The target is a heme oxygenase from Bradyrhizobium, a member of the enzyme family that breaks down heme. The site is a largely helical surface, rich in nonpolar side chains and bordered by loops with acidic residues.

Target sequence: MSAFDLTLSSGYRRFLQASAGALLPLEAALVDAGVAKMFSDWPERTRSAAIAADLDQLGGTAHATVSVRPLTASGIIGTMYVLEGSRLGAKFLLKAVAAAADPRIREATAYLSHGNGKRLWQSFLSKLACEESCDEGEAIEAARSAFAAFERAVDRS

The starting design is a 91-residue minibinder: MEEEEEEEEAEDFFEFWILFIDSFYPLLRLFRLMKRGGPNNKDSRKKLREIIREHFQKWREEVKGNPSLLELLDEIEEEYEELFEELEEKN

All structures and binding effects described here are computed, not measured. Each candidate carries one or more swaps in the binder and is compared with the baseline, the best design so far. Swaps carry forward only when a candidate becomes the baseline.

## Candidate 1: position 20

Phe20Leu changes a first-helix residue that lies against target Tyr81, Gly85, Leu88 and Trp121. Predicted engagement of the target intensifies, and this becomes the baseline. Leucine keeps the same neighbors and the hydrogen bond from its backbone to target Tyr81. The contacts do not explain the gain, though a smaller nonpolar side chain may fit more easily.

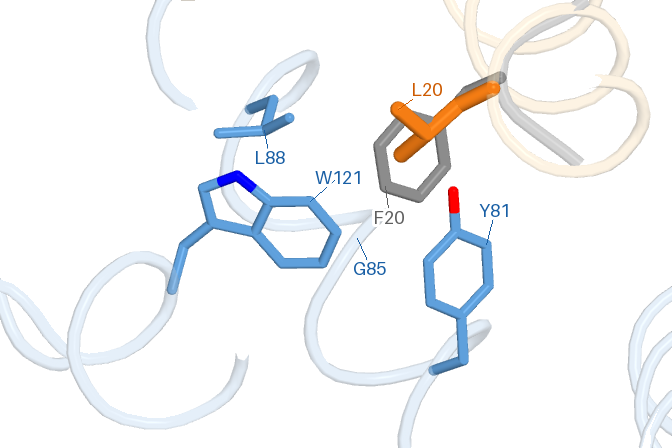
Phe20Leu, with the old side chain in gray, the new in orange, and target Tyr81, Gly85, Leu88 and Trp121 in blue. Throughout, dashed lines are the polar contacts of just the one model drawn; the discussion ignores those that don't recur across predictions.

## Candidate 2: positions 10, 20 and 80

Ala10Val, Leu20His and Tyr80Ile alter residues touching, respectively, target Phe4, the Tyr81 patch, and Trp121 with Leu125. Together they are predicted to strongly disfavor binding. No reliable bound arrangement emerges. Polar histidine may suit the nonpolar patch poorly, but its effect is not isolated.

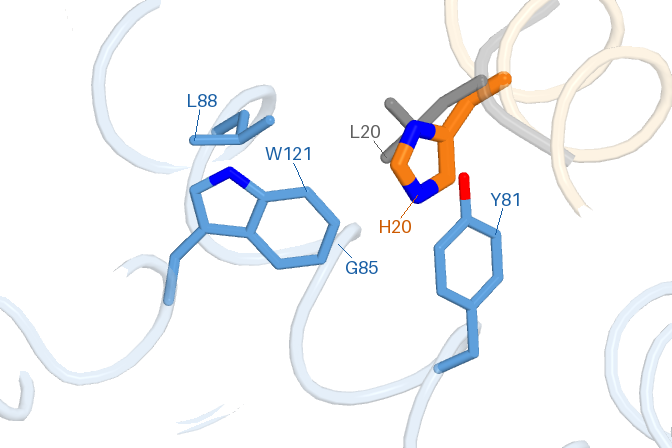
Leu20His among target Tyr81, Gly85, Leu88 and Trp121.

## Candidate 3: positions 12, 16 and 72

Asp12Asn, Phe16Ser and Leu72Ile replace residues resting on target Phe92, Leu88 and Lys91, respectively. In the model, they likely leave complex formation about unaffected, so the baseline stays. Asn12 has no lasting contact, Ser16 grazes target Gly89, and Ile72 meets target Phe92. None of the original side chains seems essential.

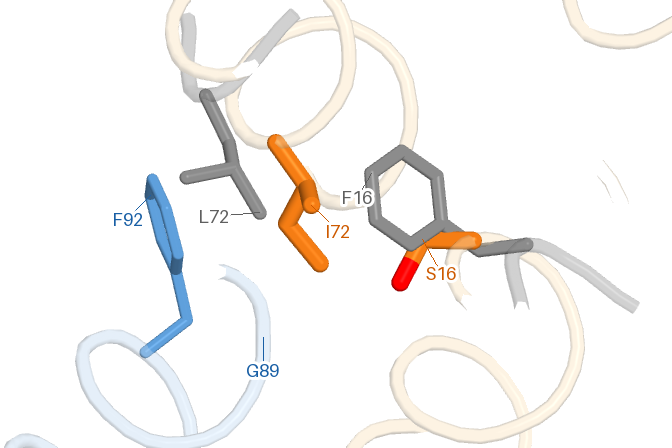
Leu72Ile and Phe16Ser near target Gly89 and Phe92, with the old binder overlaid on the new pose.

## Candidate 4: positions 17, 31 and 32

The swaps are Trp17Gln, Phe31Ile and Arg32Ser. Trp17 hydrogen-bonds to the backbone of target Val82 and touches Ser86, Phe147 and Phe150. Phe31 covers target Leu128 and Ala129, while Arg32 forms a salt bridge with target Glu136.

The modelled grip on the target loosens. Gln17 bonds to the target backbone at Val82 and Ser86 but misses Phe150. Ile31 keeps its partners, and Ser32 hardly reaches target Glu136. Lost aromatic packing, the lost charge pair or both could be responsible.

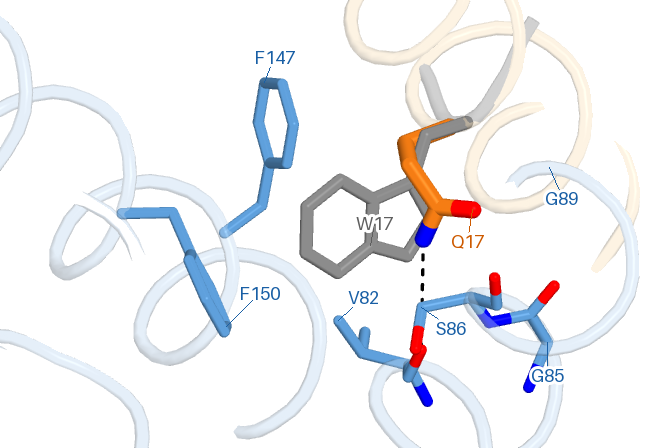
Trp17Gln beside target Val82, Ser86, Phe147 and Phe150.

## Candidate 5: positions 2, 24 and 68

Glu2Thr, Phe24Leu and Ser68Tyr come together. Glu2, in a loop, has no settled partner. Phe24 touches target Gly78, Tyr81, Ala139, Ile140 and Ala143, and Ser68, on the third helix, touches target Phe92.

Computed engagement intensifies, making this the new baseline. Thr2 stays free, Leu24 keeps only target Tyr81 and Ile140, and Tyr68 spans target Phe92 and Lys95. Binder Ile21, Tyr25 and Tyr80 also gain contacts. Leucine may let the helix settle while tyrosine covers more surface, but no swap can be credited alone.

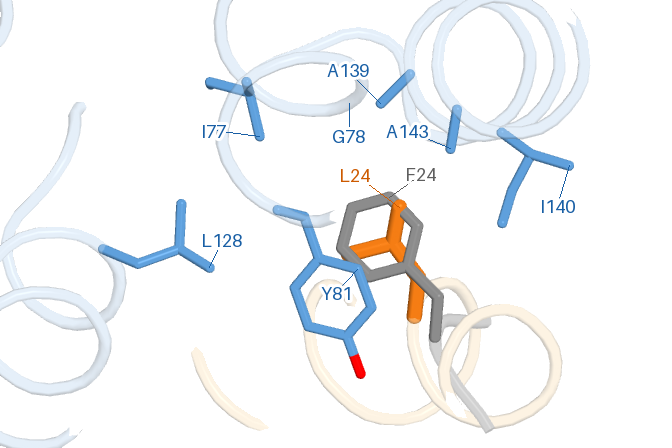
Phe24Leu amid target Gly78, Tyr81, Ala139, Ile140 and Ala143.

## Candidate 6: position 20

Leu20Lys replaces the leucine lying against target Tyr81, Gly85, Leu88 and Trp121. This swap is predicted to disfavor binding severely, and the model finds no dependable placement for the binder. The likely cost is stripping water from a charged amine with no acidic partner to compensate.

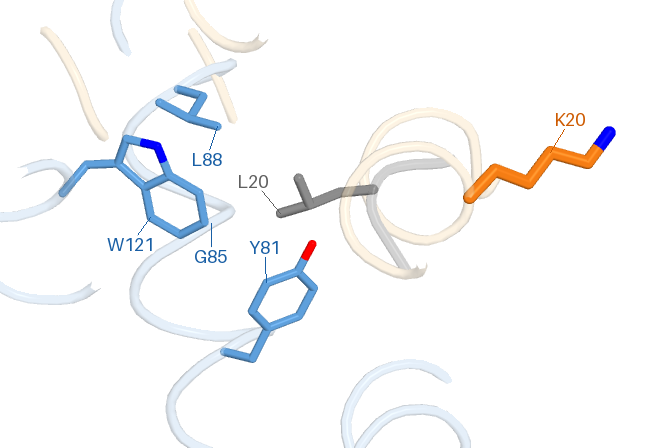
Leu20Lys overlaid on the earlier design's pose, near target Tyr81, Gly85, Leu88 and Trp121.

## Candidate 7: positions 10, 31 and 35

Ala10Val, Phe31Leu and Lys35Arg change residues that meet, respectively, target Phe4, Leu128 with Ala129, and the Glu131 backbone. They likely leave predicted complex formation much as it is, and are not kept. Val10 adds target Leu6 and Phe15, Leu31 holds the same partners, and Arg35 adds a hydrogen bond to the backbone of target Ala129. Extra contacts need not improve a design.

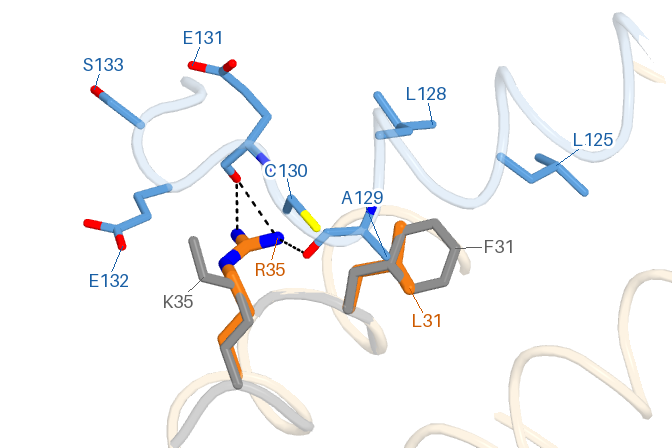
Lys35Arg and Phe31Leu beside target Leu128, Ala129, Glu131 and Glu132.

## Candidate 8: positions 12, 35 and 79

Asp12Tyr, Lys35Tyr and Glu79Ser alter a contact with target Phe92 and hydrogen bonds to the target's Glu131 backbone and Gln122. The predicted grip loosens greatly. Neither tyrosine finds a stable partner, Ser79 bonds to target Trp121 instead, and binder Trp17 loses its hydrogen bond. These scattered changes suggest that the binder shifts as a whole.

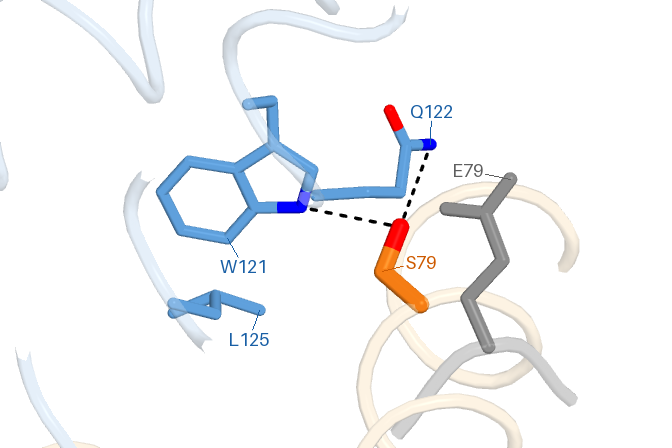
Glu79Ser near target Trp121, Gln122 and Leu125.

## Candidate 9: positions 6, 32 and 35

The swaps are Glu6Tyr, Arg32Tyr and Lys35Val. Glu6 touches target Thr7 near the like-charged Asp5, Arg32 pairs with target Glu136, and Lys35 bonds to the backbone of target Glu131. Modelled engagement wanes sharply, leaving no trustworthy complex to inspect. Removing both basic residues from an acidic edge of the target is a plausible cause, though Tyr6 may contribute.

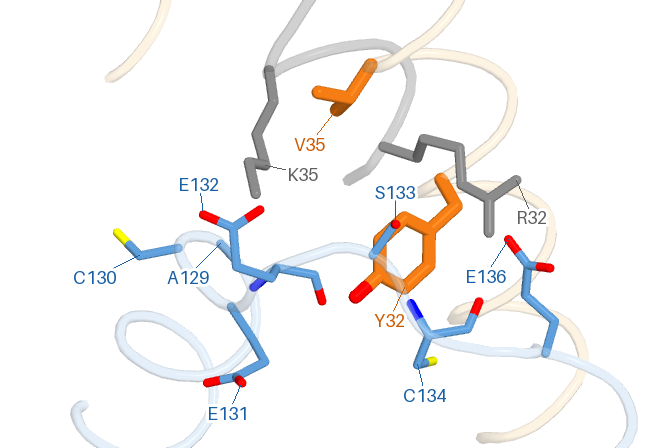
Arg32Tyr and Lys35Val overlaid on the earlier design's pose, near target Glu131, Glu132 and Glu136.

## Candidate 10: positions 7, 17 and 31

Glu7Arg, Trp17Gln and Phe31Leu affect contacts with, respectively, target Ala3 and Asp5, the pocket around Val82 and Phe150, and Leu128 and Ala129. The set is predicted to strongly disfavor binding. Arg7 loses steady contact, Gln17 again misses target Phe150, and Leu31 keeps its partners. The parallel with candidate 4 suggests that hydrogen bonds cannot replace tryptophan's broad ring, although neither candidate isolates that swap.

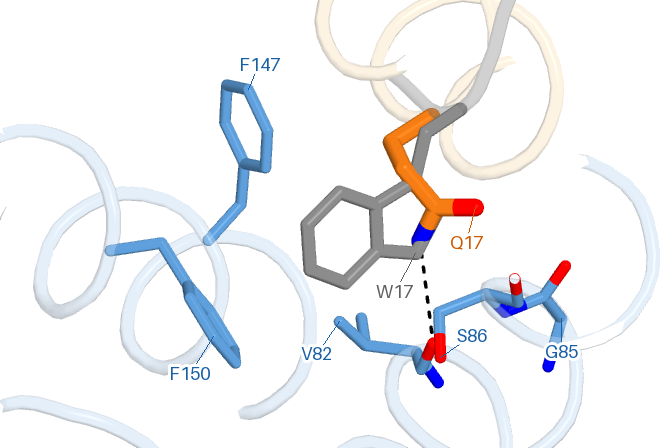
Trp17Gln with target Val82, Gly85, Ser86, Phe147 and Phe150.

## Candidate 11: positions 7, 11 and 14

Glu7Lys, Glu11Lys and Phe14Ile face the target's N-terminus. Glu7 touches target Ala3 and Asp5, Glu11 brushes target Met1 and Ser2, and Phe14 contacts target Met1, Phe15 and Val154. By prediction, the swaps likely disfavor complex formation by a wide margin. Lys7 keeps only target Ala3, Ile14 only target Met1, and Lys11 nothing steady. Both the charge reversals and the missing ring may matter.

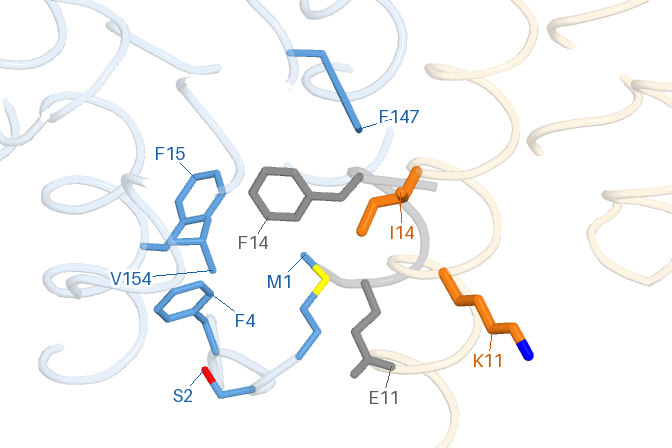
Phe14Ile and Glu11Lys near target Met1, Ser2, Phe15 and Val154.

## Candidate 12: position 13

Phe13Tyr adds a hydroxyl to a ring resting on target Phe15, Gly89 and Leu93. The computed grip neither tightens nor loosens appreciably, and the baseline stands. Tyr13 keeps those partners and adds target Ala90, so the site appears to accommodate the hydroxyl without rewarding it.

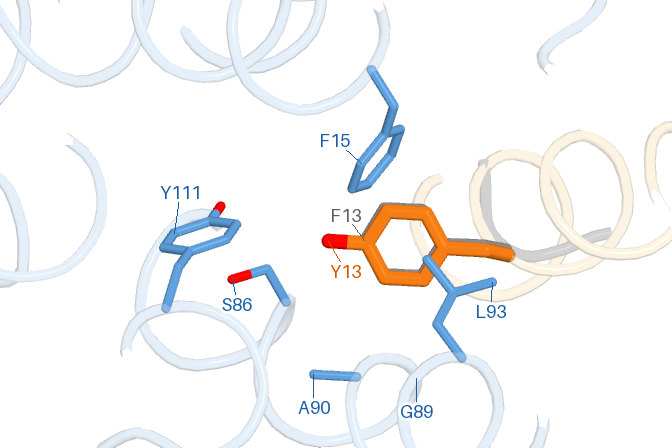
Phe13Tyr against target Phe15, Gly89, Ala90 and Leu93.

## Candidate 13: positions 12, 13 and 25

Asp12Glu, Phe13Leu and Tyr25Ala change residues on, respectively, target Phe92, the patch around Phe15 and Gly89, and Glu136 with Ile140. Predicted engagement wanes markedly. Glu12 has no stable contact, Leu13 touches target Phe92 and Leu93 but leaves Phe15 and Gly89, and Ala25 retains only target Ile140. Losing both rings may weaken support along the first helix.

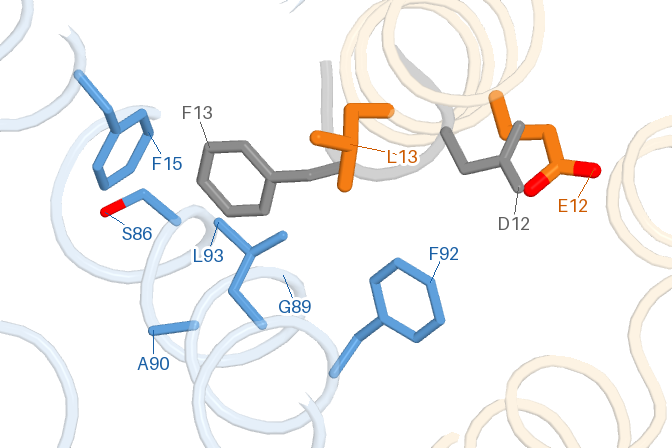
Phe13Leu and Asp12Glu near target Phe15, Gly89, Phe92 and Leu93.

## Candidate 14: position 14

Phe14Met replaces the ring touching target Met1, Phe15 and Val154. On its own, it is predicted to disfavor binding heavily. Met14 contacts target Met1 and Phe147 but loses Phe15 and Val154, while binder Glu7, Ala10 and Asp12 also lose contacts. Phenylalanine's rigid, flat shape probably seats this end of the helix in a way that nonpolar character alone cannot.

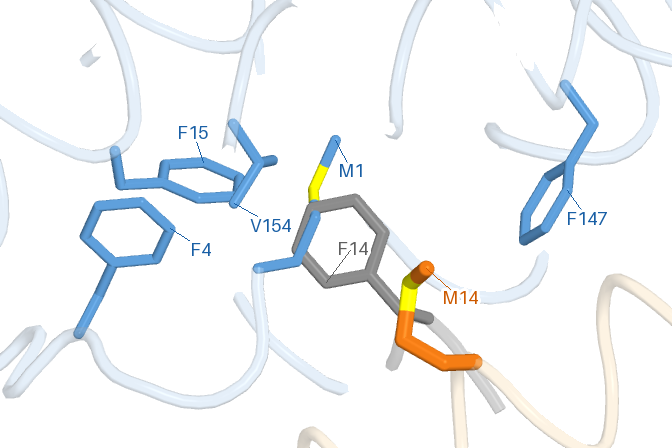
Phe14Met among target Met1, Phe15, Phe147 and Val154.

## Candidate 15: positions 10, 11 and 31

The swaps are Ala10Lys, Glu11Gln and Phe31Met. Ala10 sits on target Phe4, Glu11 skims target Met1 and Ser2, and Phe31 covers target Leu128 and Ala129. In the model, complex formation is likely far less favorable. Lys10 only grazes target Asp155, Gln11 has no regular partner, and Met31 preserves its contacts. A long, charged residue in alanine's nonpolar spot is the leading suspect, though unproven.

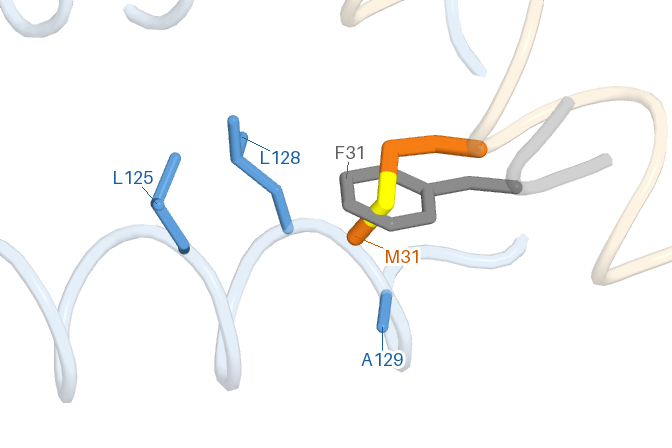
Phe31Met beside target Leu125, Leu128 and Ala129.

## Candidate 16: position 24

Leu24Tyr changes the residue between target Tyr81 and Ile140. The expected grip loosens drastically, with no credible docking. Phenylalanine fits here in earlier baselines, so a ring alone seems an insufficient explanation. The hydroxyl probably lacks room or a hydrogen-bonding partner.

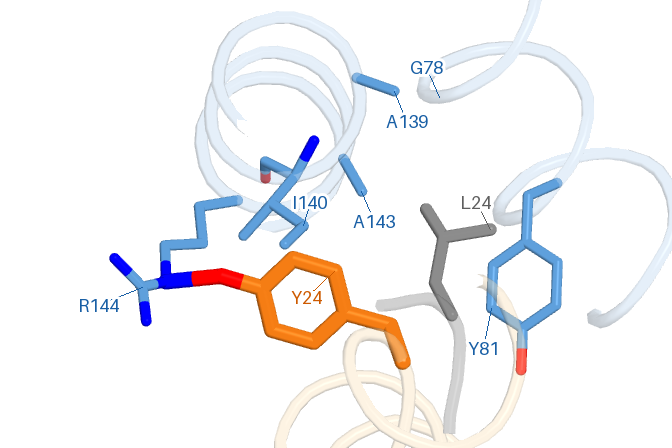
Leu24Tyr amid target Gly78, Tyr81, Ala139, Ile140 and Ala143.

## Candidate 17: positions 14, 24 and 69

Phe14Met, Leu24Phe and Leu69Phe alter contacts with, respectively, the target's Met1, Phe15 and Val154 cluster, Tyr81 with Ile140, and Phe92. Together they are predicted to disfavor binding. Met14 again loses target Phe15 and Val154, Phe24 regains its original partners, and Phe69 adds target Gly89. The setback is smaller than with Phe14Met alone, so one or both new rings may partly compensate.

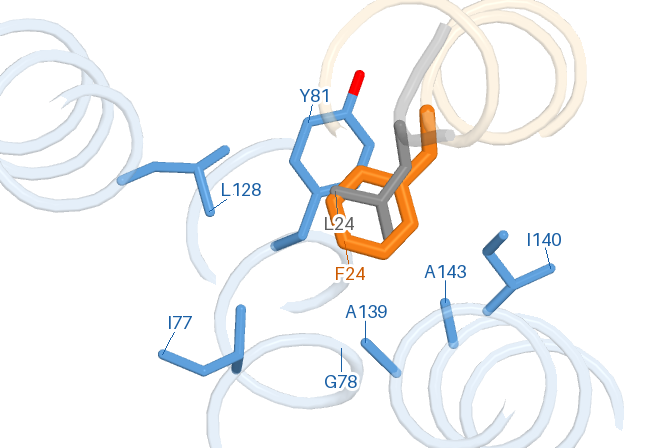
Leu24Phe near target Gly78, Tyr81, Ala139, Ile140 and Ala143.

## What the target wants

The best design is candidate 5, which carries Glu2Thr, Phe20Leu, Phe24Leu and Ser68Tyr. It is predicted to bind far better than the start, through a confidently modelled interface.

Final sequence: MTEEEEEEEAEDFFEFWILLIDSLYPLLRLFRLMKRGGPNNKDSRKKLREIIREHFQKWREEVKGNPYLLELLDEIEEEYEELFEELEEKN

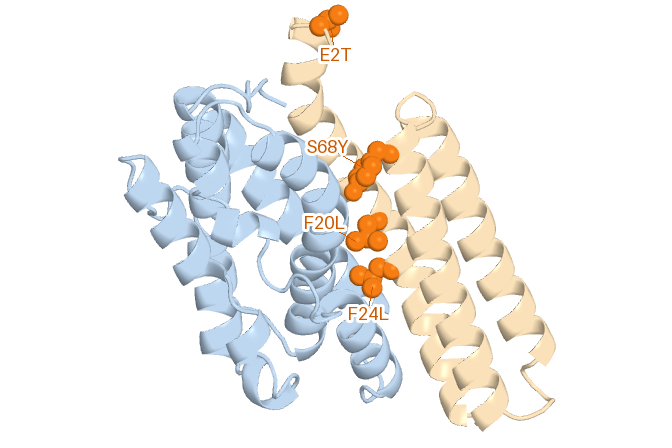
The final complex, with the target in pale blue, the binder in pale orange, and side chains that differ from the start as orange spheres.

The predictions favor a nonpolar stripe along the binder's first helix, beginning with aromatic rings. Phe14 against target Phe15 and Val154 has direct support from a single swap. Combined swaps point less firmly to Trp17 against target Phe147 and Phe150, and to a ring at position 13, where phenylalanine and tyrosine fare alike.

Around target Tyr81, the predictions favor leucine at binder position 20 and, less certainly, at 24. Farther along, position 31 appears to accept leucine or phenylalanine, while Arg32 and a basic residue at 35 suit the target's acidic edge. On the third helix, the best design places Tyr68 on target Phe92 and Lys95, with Glu79 and Tyr80 hydrogen-bonding to target Gln122 and Tyr81, although their separate contributions are unknown.

The models argue against giving up the ring at binder position 14, placing charge at 20 or probably at 10, and putting tyrosine at 24. Across this site, they favor side chains of matching shape and polarity over those that simply touch more of the target.